Fitting a nanobody to glutaredoxin

How does a binder grip a surface where greasy side chains, exposed backbone and charges lie side by side? This site on glutaredoxin poses that problem: covering nonpolar groups is generally favorable, but polar groups buried with them need partners to replace the water they lose.

The target sequence is: MADIMLYTLSTCGHCKRTKALLKECDVEYKSTDVDLLEGEEREETIAEVKKCNPRLSFPTLVIGDTVIVGFKENEIREALGK

The starting nanobody is: QVQLVESGGALVQPGGSLRLSCAASGFTFRNYIMRWYRQAPGKEREWVAAIEPGDGHTTYEDSVKGRFTISRDDARNTVYLQMNSLKPEDTAVYYCAANEITVIDDEYILNPEDHWGQGTQVTVSS

Predicted starting complex, target first:
């Protein structure tokens, strides 16, 4: 199973499009709405995103070692082998 | 500096309605995502609703959809939560929160510094 993590903001339209594409591709993934997190979990998650995307922008999609920022359908499909 | 002050909490009967306000000062309100949270006695604080800057896109927690409406008045630097069909389980301290968001192209950049109000008590009881 590919290691897929999606970081989002709760009101972000591009984040919703990314989620819809991942569902269409029938892949399992983990996601979290970073703007809804609190306390240590929020700080740790922000640090995680900054490691791969220093701008702290969303959506940020991590597929294995590949990081895709923004909704980029062709790049996402290629990384998933779909 | 940045300050958020909630108001409008009250004791109301089940089935009643209540409108909460959160007045903001010390920043340009229209660049902020505004959120409402609530914390019932003995429970973890939970998210209730959020509203984007700009076009005002809204998102709600499932248990309040159709009953609560978040809105914003950028001219008054105020966000509102209209609560209808109130239930005893809506009893909580309600907090507003804010984070700056910058939209550039297809990316949403989050300023991780959040701001919180002090809370306003809503009690739904006979």
């Amino acid at each position: 199973m590919a290691d897929i993590m999606l970081y989002t903001l709760s009101t972000c339209g591009h984040c919703k499009r990314t989620k819809a594409l991942l569902k269409e591709c029938d892949v399992e993934y983990k996601s979290t709405d970073v703007d809804l997190l609190e306390g240590e979990e929020r700080e740790e998650t922000i640090a995680e995103v900054k490691k791969c995307n220093p701008r702290l922008s969303f959506p940020t999609l991590v597929i294995g070692d590949t990081v895709i920022v923004g909704f980029k359908e062709n790049e996402i499909r290629e990384a998933l082998g779909k | 500096q940045v300050q958020l002050v909630e108001s409008g909490g009250a004791l109301v009967q089940p089935g009643g309605s209540l409108r909460l306000s959160c007045a903001a000062s010390g920043f340009t309100f229209r660049n902020y995502i505004m959120r409402w949270y609530r914390q019932a006695p003995g429970k973890e604080r939970e998210w209730v609703a959020a509203i984007e800057p700009g076009d005002g896109h809204t998102t709600y927690e499932d248990s309040v959809k159709g009953r609560f409406t978040i809105s914003r008045d950028d001219a008054r630097n105020t966000v509102y939560l209209q609560m209808n069909s109130l239930k005893p389980e809506d009893t909580a301290v309600y907090y507003c929160a804010a984070n700056e968001i910058t939209v550039i192209d297809d990316e949403y950049i989050l300023n991780p510094e959040d701001h919180w109000g002090q809370g306003t008590q809503v009690t739904v009881s006979s």

Every structure here is computed, and every effect on binding is a model's judgment of the interface, not a measurement. Numbering runs sequentially along each chain, without an antibody scheme. Each mutant is made from and compared with the working design, the best nanobody so far.

What does I33L do in CDR1, where isoleucine only grazes target T11 and D35? The predicted effect is neutral, and the starting design stays. Leucine rests against D35 but cannot hydrogen bond with its carboxylate.

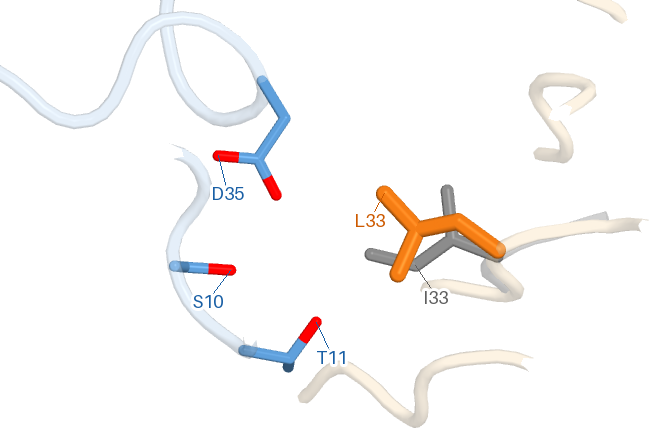
I33L near target S10, T11 and D35, with the old side chain gray, the new one orange and target residues blue. In every panel, a dashed line is a polar contact in that particular model; a bond that most other predictions lack is treated as absent in the text.

How does I33Q fare in the same loosely filled spot? This mutant is more likely to bind, by the model, and becomes the working design. Glutamine hydrogen bonds to target T11 and D35, which probably explains the gain. Binder D106 also gains a salt bridge to target K72, but that appears with leucine too.

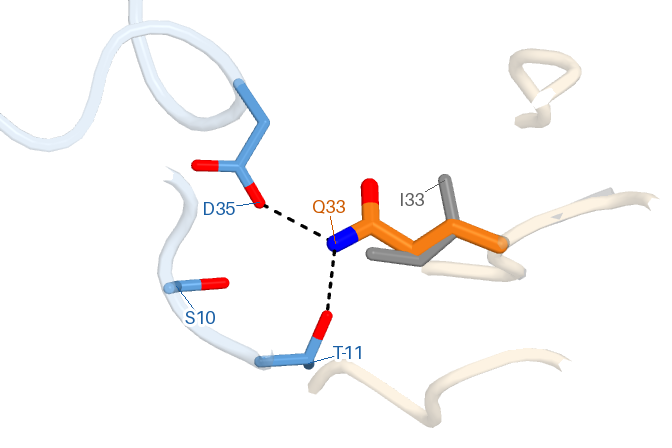
I33Q near target S10, T11 and D35.

What happens when P112L replaces the CDR3 proline lying against target L56? The predicted effect is strongly negative, so proline stays. Leucine still touches L56, but contacts shift elsewhere, including the loss of the bridge to target K72. Proline's rigid ring may hold the loop in shape.

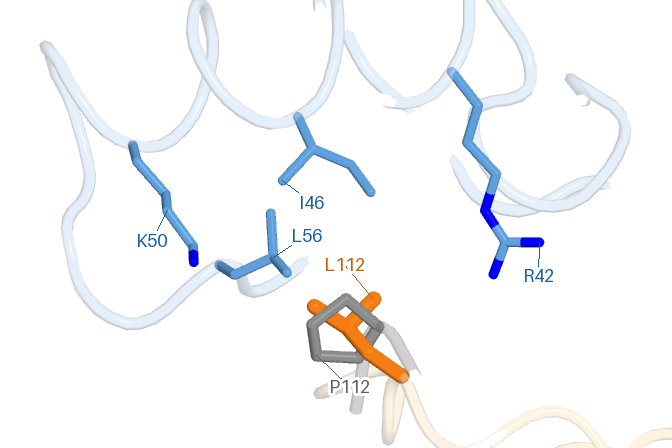
P112L near target R42, I46, K50 and L56.

What about Q33I/E52S/D106G? Q33 bonds to target T11 and D35, E52 touches T11, and D106 meets target H14, G70, F71 and K72. By the model, the mutant is less likely to bind, and it is dropped. Serine still touches T11 and glycine's backbone bonds to H14, but the glutamine bonds and the K72 bridge vanish. Either loss could contribute.

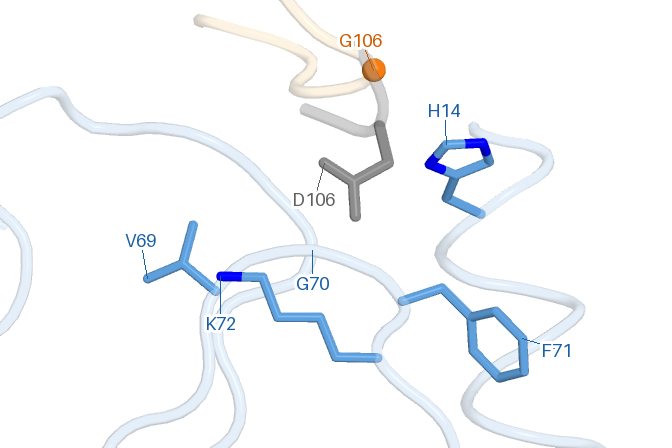
D106G near target H14, G70, F71 and K72.

How does the interface take E52D/Y108I/L110K? E52 touches target T11, while Y108 and L110 together cover target L9, C12, H14, L56 and F58 and pair with the target's backbone. Binding is far less likely, by the model, and nothing is kept. The nanobody sits differently: D52 has no stable contact, I108 just brushes L56, and K110 pairs with the L56 and F58 backbone. A charge in place of leucine on a nonpolar patch is a plausible cause, though not an isolated one.

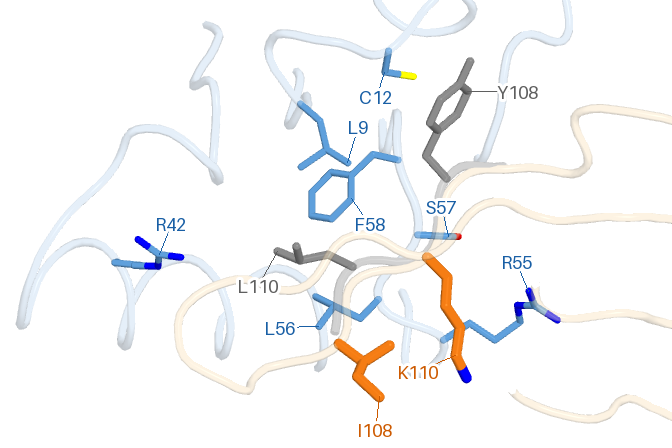
L110K and Y108I near target L9, C12, L56, S57 and F58.

What if E52S/Y108V shrinks both the glutamate on target T11 and the tyrosine on target C12 and H14? The predicted effect is positive, and both mutations carry forward. Serine still touches T11. Valine settles against target L9 and C12 and keeps the backbone bond to target F58. Its branched shape may suit this extended stretch, but the credit cannot be divided here.

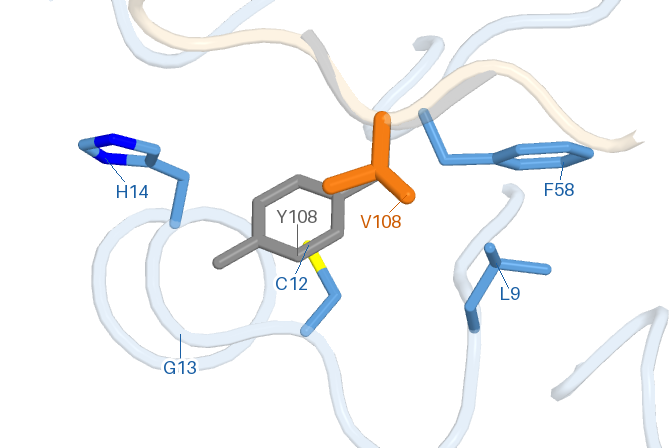
Y108V near target L9, C12, H14 and F58.

What comes of D106S, at the aspartate that bridges to target K72 and contacts target H14, G70 and F71? Predicted binding is about the same, so aspartate stays. Serine lies against H14, G70 and F71 and pairs backbone to backbone with F71, suggesting that the salt bridge is dispensable.

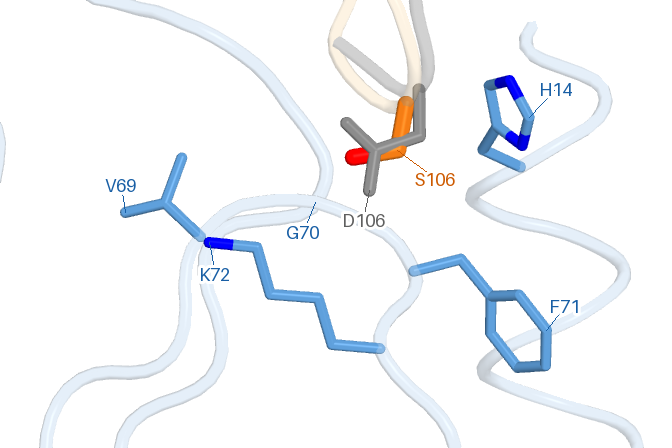
D106S near target H14, G70, F71 and K72.

And R35S/T59N/D106V? Binder R35 bonds to the backbone of target D35, T59 rests on target S10, and D106 bridges to target K72. The predicted effect is strongly negative, and the mutant is set aside. The model cannot place this nanobody reliably, so there are no contacts to explain the result.

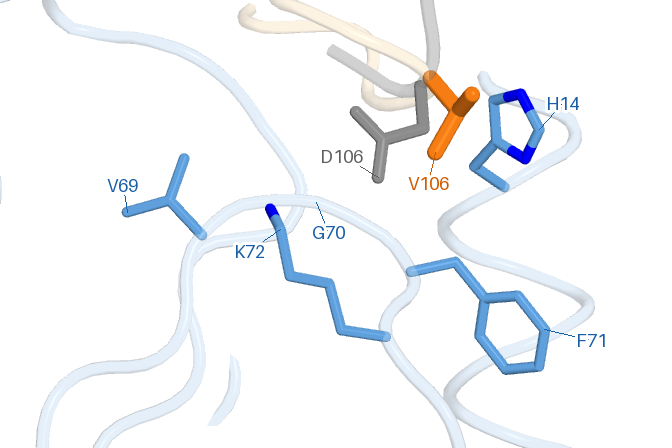
D106V, laid onto the working design's pose, near target H14, G70, F71 and K72.

What does R35W do, given that this arginine bonds to the target D35 backbone but lies near the like charge of target R42? The mutant is much less likely to bind, by the model, and arginine stays. Tryptophan leans on D35 without the hydrogen bond. That bond may outweigh the repulsion, or the ring may be too bulky.

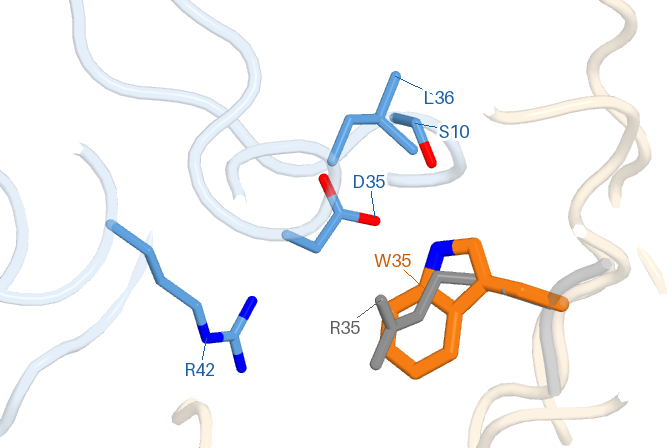
R35W near target S10, D35, L36 and R42.

How does T59N fare alone, where the CDR2 threonine rests on target S10? Its predicted effect is positive, and it joins the working design. Asparagine hydrogen bonds to the S10 backbone, probably satisfying a polar group that threonine leaves unpaired in this setting. The earlier triple mutant masks this benefit.

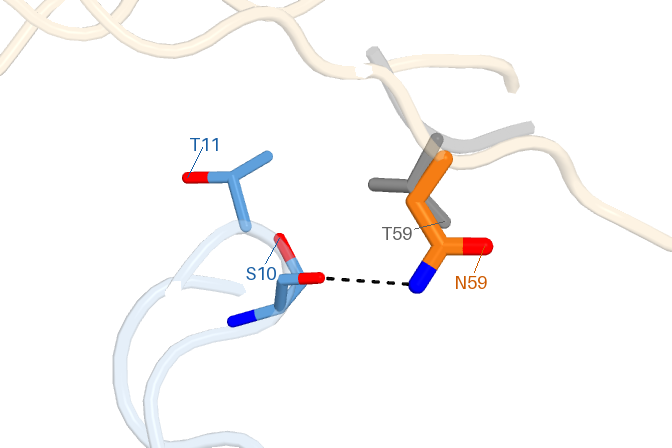
T59N near target S10 and T11.

What follows from S52E/V108Y/D114Q, when S52 skims target T11, V108 covers target L9 and C12, and D114 forms a salt bridge with target R42? By the model, binding is less likely, so none is kept. Glutamate bonds to T11, tyrosine trades L9 for target H14, and glutamine holds R42 by a hydrogen bond without the charge pairing. Their separate costs are unclear.

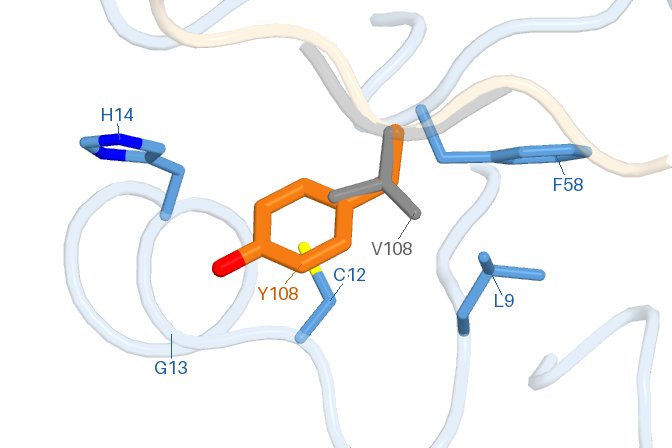
V108Y near target L9, C12, H14 and F58.

What does S52E do by itself, replacing the serine that skims target T11? The predicted effect is negative, and serine stays. Glutamate rests on T11, while binder L110 loses touch with target L9. In this setting, the longer side chain may nudge the interface out of position.

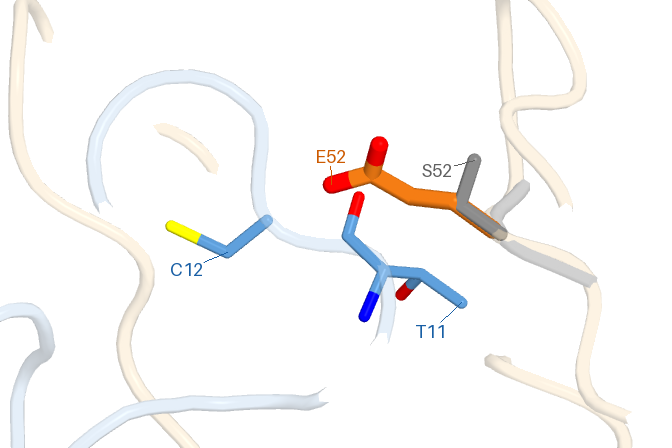
S52E near target T11 and C12.

Where does S52A/I109N/D114S lead? S52 skims target T11, I109 brushes target R55, L56 and S57, and D114 pairs with target R42. The mutant is about as likely to bind, by the model, and is not adopted. Alanine touches T11, asparagine bonds to the R55 and L56 backbone, and serine bonds to R42. These contacts may offset the lost salt bridge.

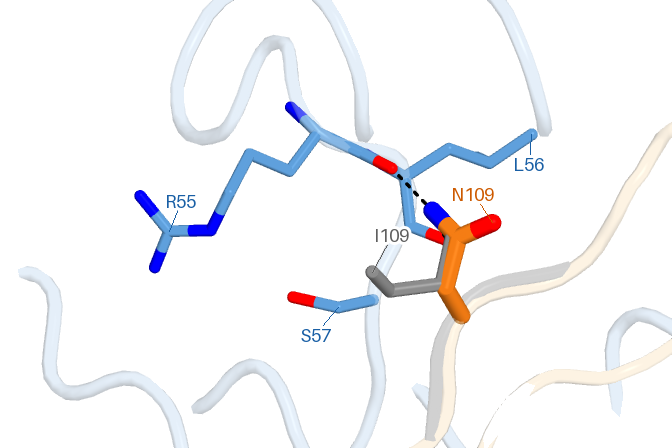
I109N near target R55, L56 and S57.

What happens with A50H, at an alanine in light contact with target S10 and T11? The predicted effect is strongly negative, so alanine remains. Histidine bonds to S10 and presses on T11 and target L36, but binder Q33 loses its bond to T11 and binder R35 its bond to target D35. The ring appears to crowd out more useful contacts.

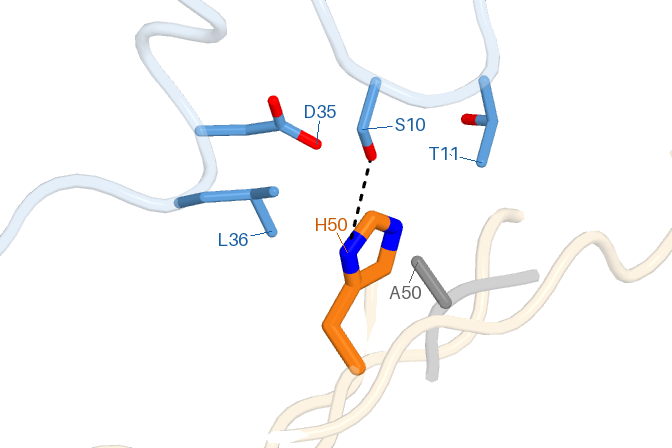
A50H near target S10, T11, D35 and L36.

How about S52E/H57Y/V108Y, with S52 and H57 both grazing target T11, H57 also near target G13, and V108 on target L9 and C12? The model makes this mutant far less likely to bind, and it is dropped. E52 touches T11, Y57 reaches T11 and target K16, and Y108 covers C12 and target H14. The loss exceeds that of S52E alone, suggesting that one or both tyrosines add a cost.

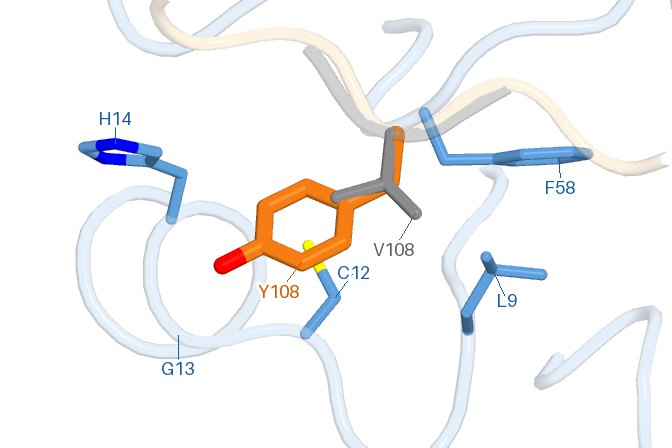
V108Y near target L9, C12, H14 and F58.

What does I104L change, at a CDR3 isoleucine that scarcely reaches target R55? The predicted effect is neutral, and the working design stands. The backbone of L104 bonds to target H14, while binder D106 gives up H14 and target K72 and pairs its backbone with target F71. The exchange seems roughly even.

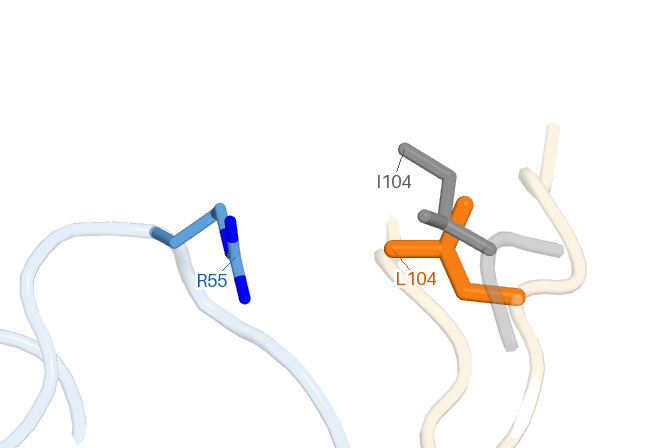
I104L near target R55.

What results from S52F/I104T/L110M? S52 and I104 lightly touch target T11 and R55, respectively, while L110 lies on target L9, L56 and F58. Binding is much less likely, by the model, and the mutant is discarded. Phenylalanine spreads over target L9, T11 and C12, and threonine's backbone bonds to target H14. Methionine keeps the L56 backbone bond, but its side chain trades L56 for target D35. Crowding around L9 is one possible reason.

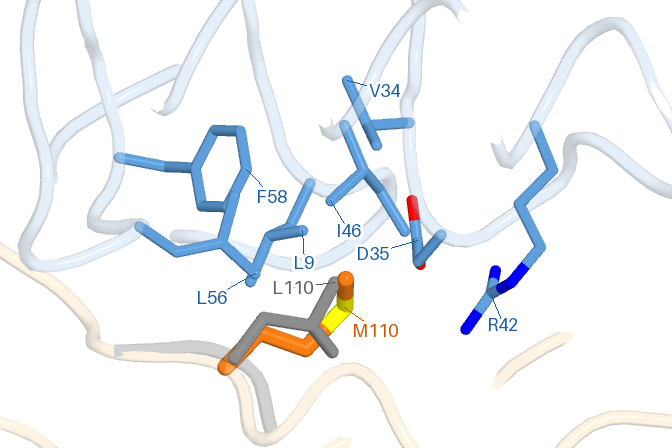
L110M near target L9, D35, L56 and F58.

And what of S52E/D55T/I104L, where S52 skims target T11, binder D55 has no stable target contact, and I104 brushes target R55? The predicted effect is positive, and all three carry forward. E52 rests on T11, the L104 backbone bonds to target H14, and binder H57 gains a bond to the T11 backbone. T55 has no lasting contact either. Since S52E alone is unfavorable and I104L neutral, threonine may help by reshaping CDR2 or removing a negative charge near E52, but the contacts do not settle this.

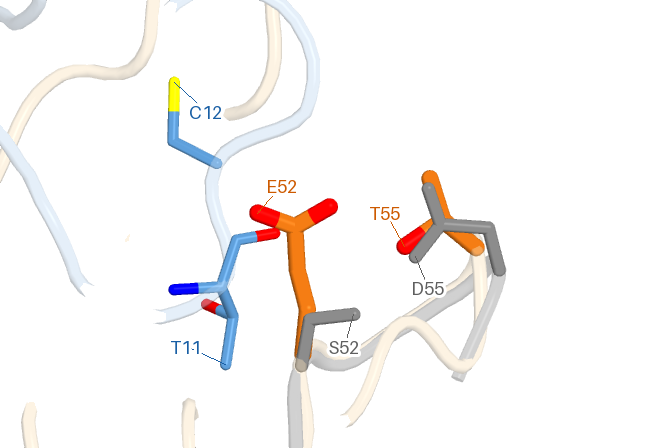
S52E and D55T near target T11 and C12.

This mutant is the best overall and, by the model, far more likely to bind than the start, with a confidently predicted interface. It differs from the start by I33Q/D55T/T59N/I104L/Y108V.

Its sequence is: QVQLVESGGALVQPGGSLRLSCAASGFTFRNYQMRWYRQAPGKEREWVAAIEPGTGHTNYEDSVKGRFTISRDDARNTVYLQMNSLKPEDTAVYYCAANEITVLDDEVILNPEDHWGQGTQVTVSS

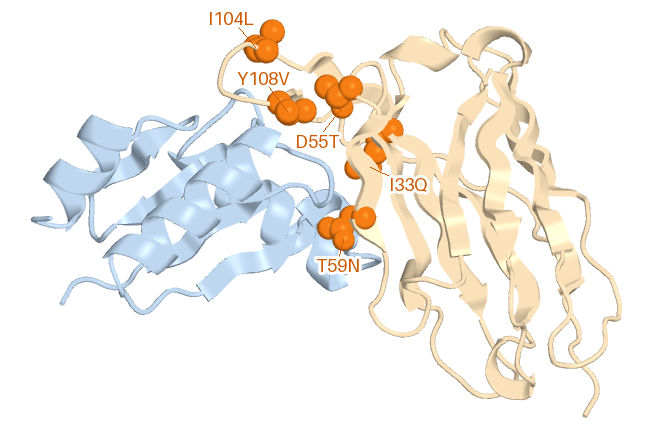
The final complex, with the target pale blue, the binder pale orange and side chains that differ from the start as orange spheres.

So what does this target want? The predictions favor a CDR3 that pairs with the backbone of target L56 and F58 while covering the nonpolar patch around target L9. V108 and L110 do this in the best design, though neither position is varied alone, and proline is strongly preferred to leucine at 112. Beside that patch, they favor hydrogen-bonding side chains: Q33 for target T11 and D35, R35 for the target D35 backbone, and N59 for the target S10 backbone.

The salt bridges from binder D106 and D114 look more negotiable, and the preference at binder position 52 depends on the accompanying mutations. The predictions disfavor bulky rings at binder positions 35 and 50, as well as the combinations that put aromatics at 52 or 57 or replace L110. On this surface, an added contact seems worth little if it displaces a well-placed hydrogen bond.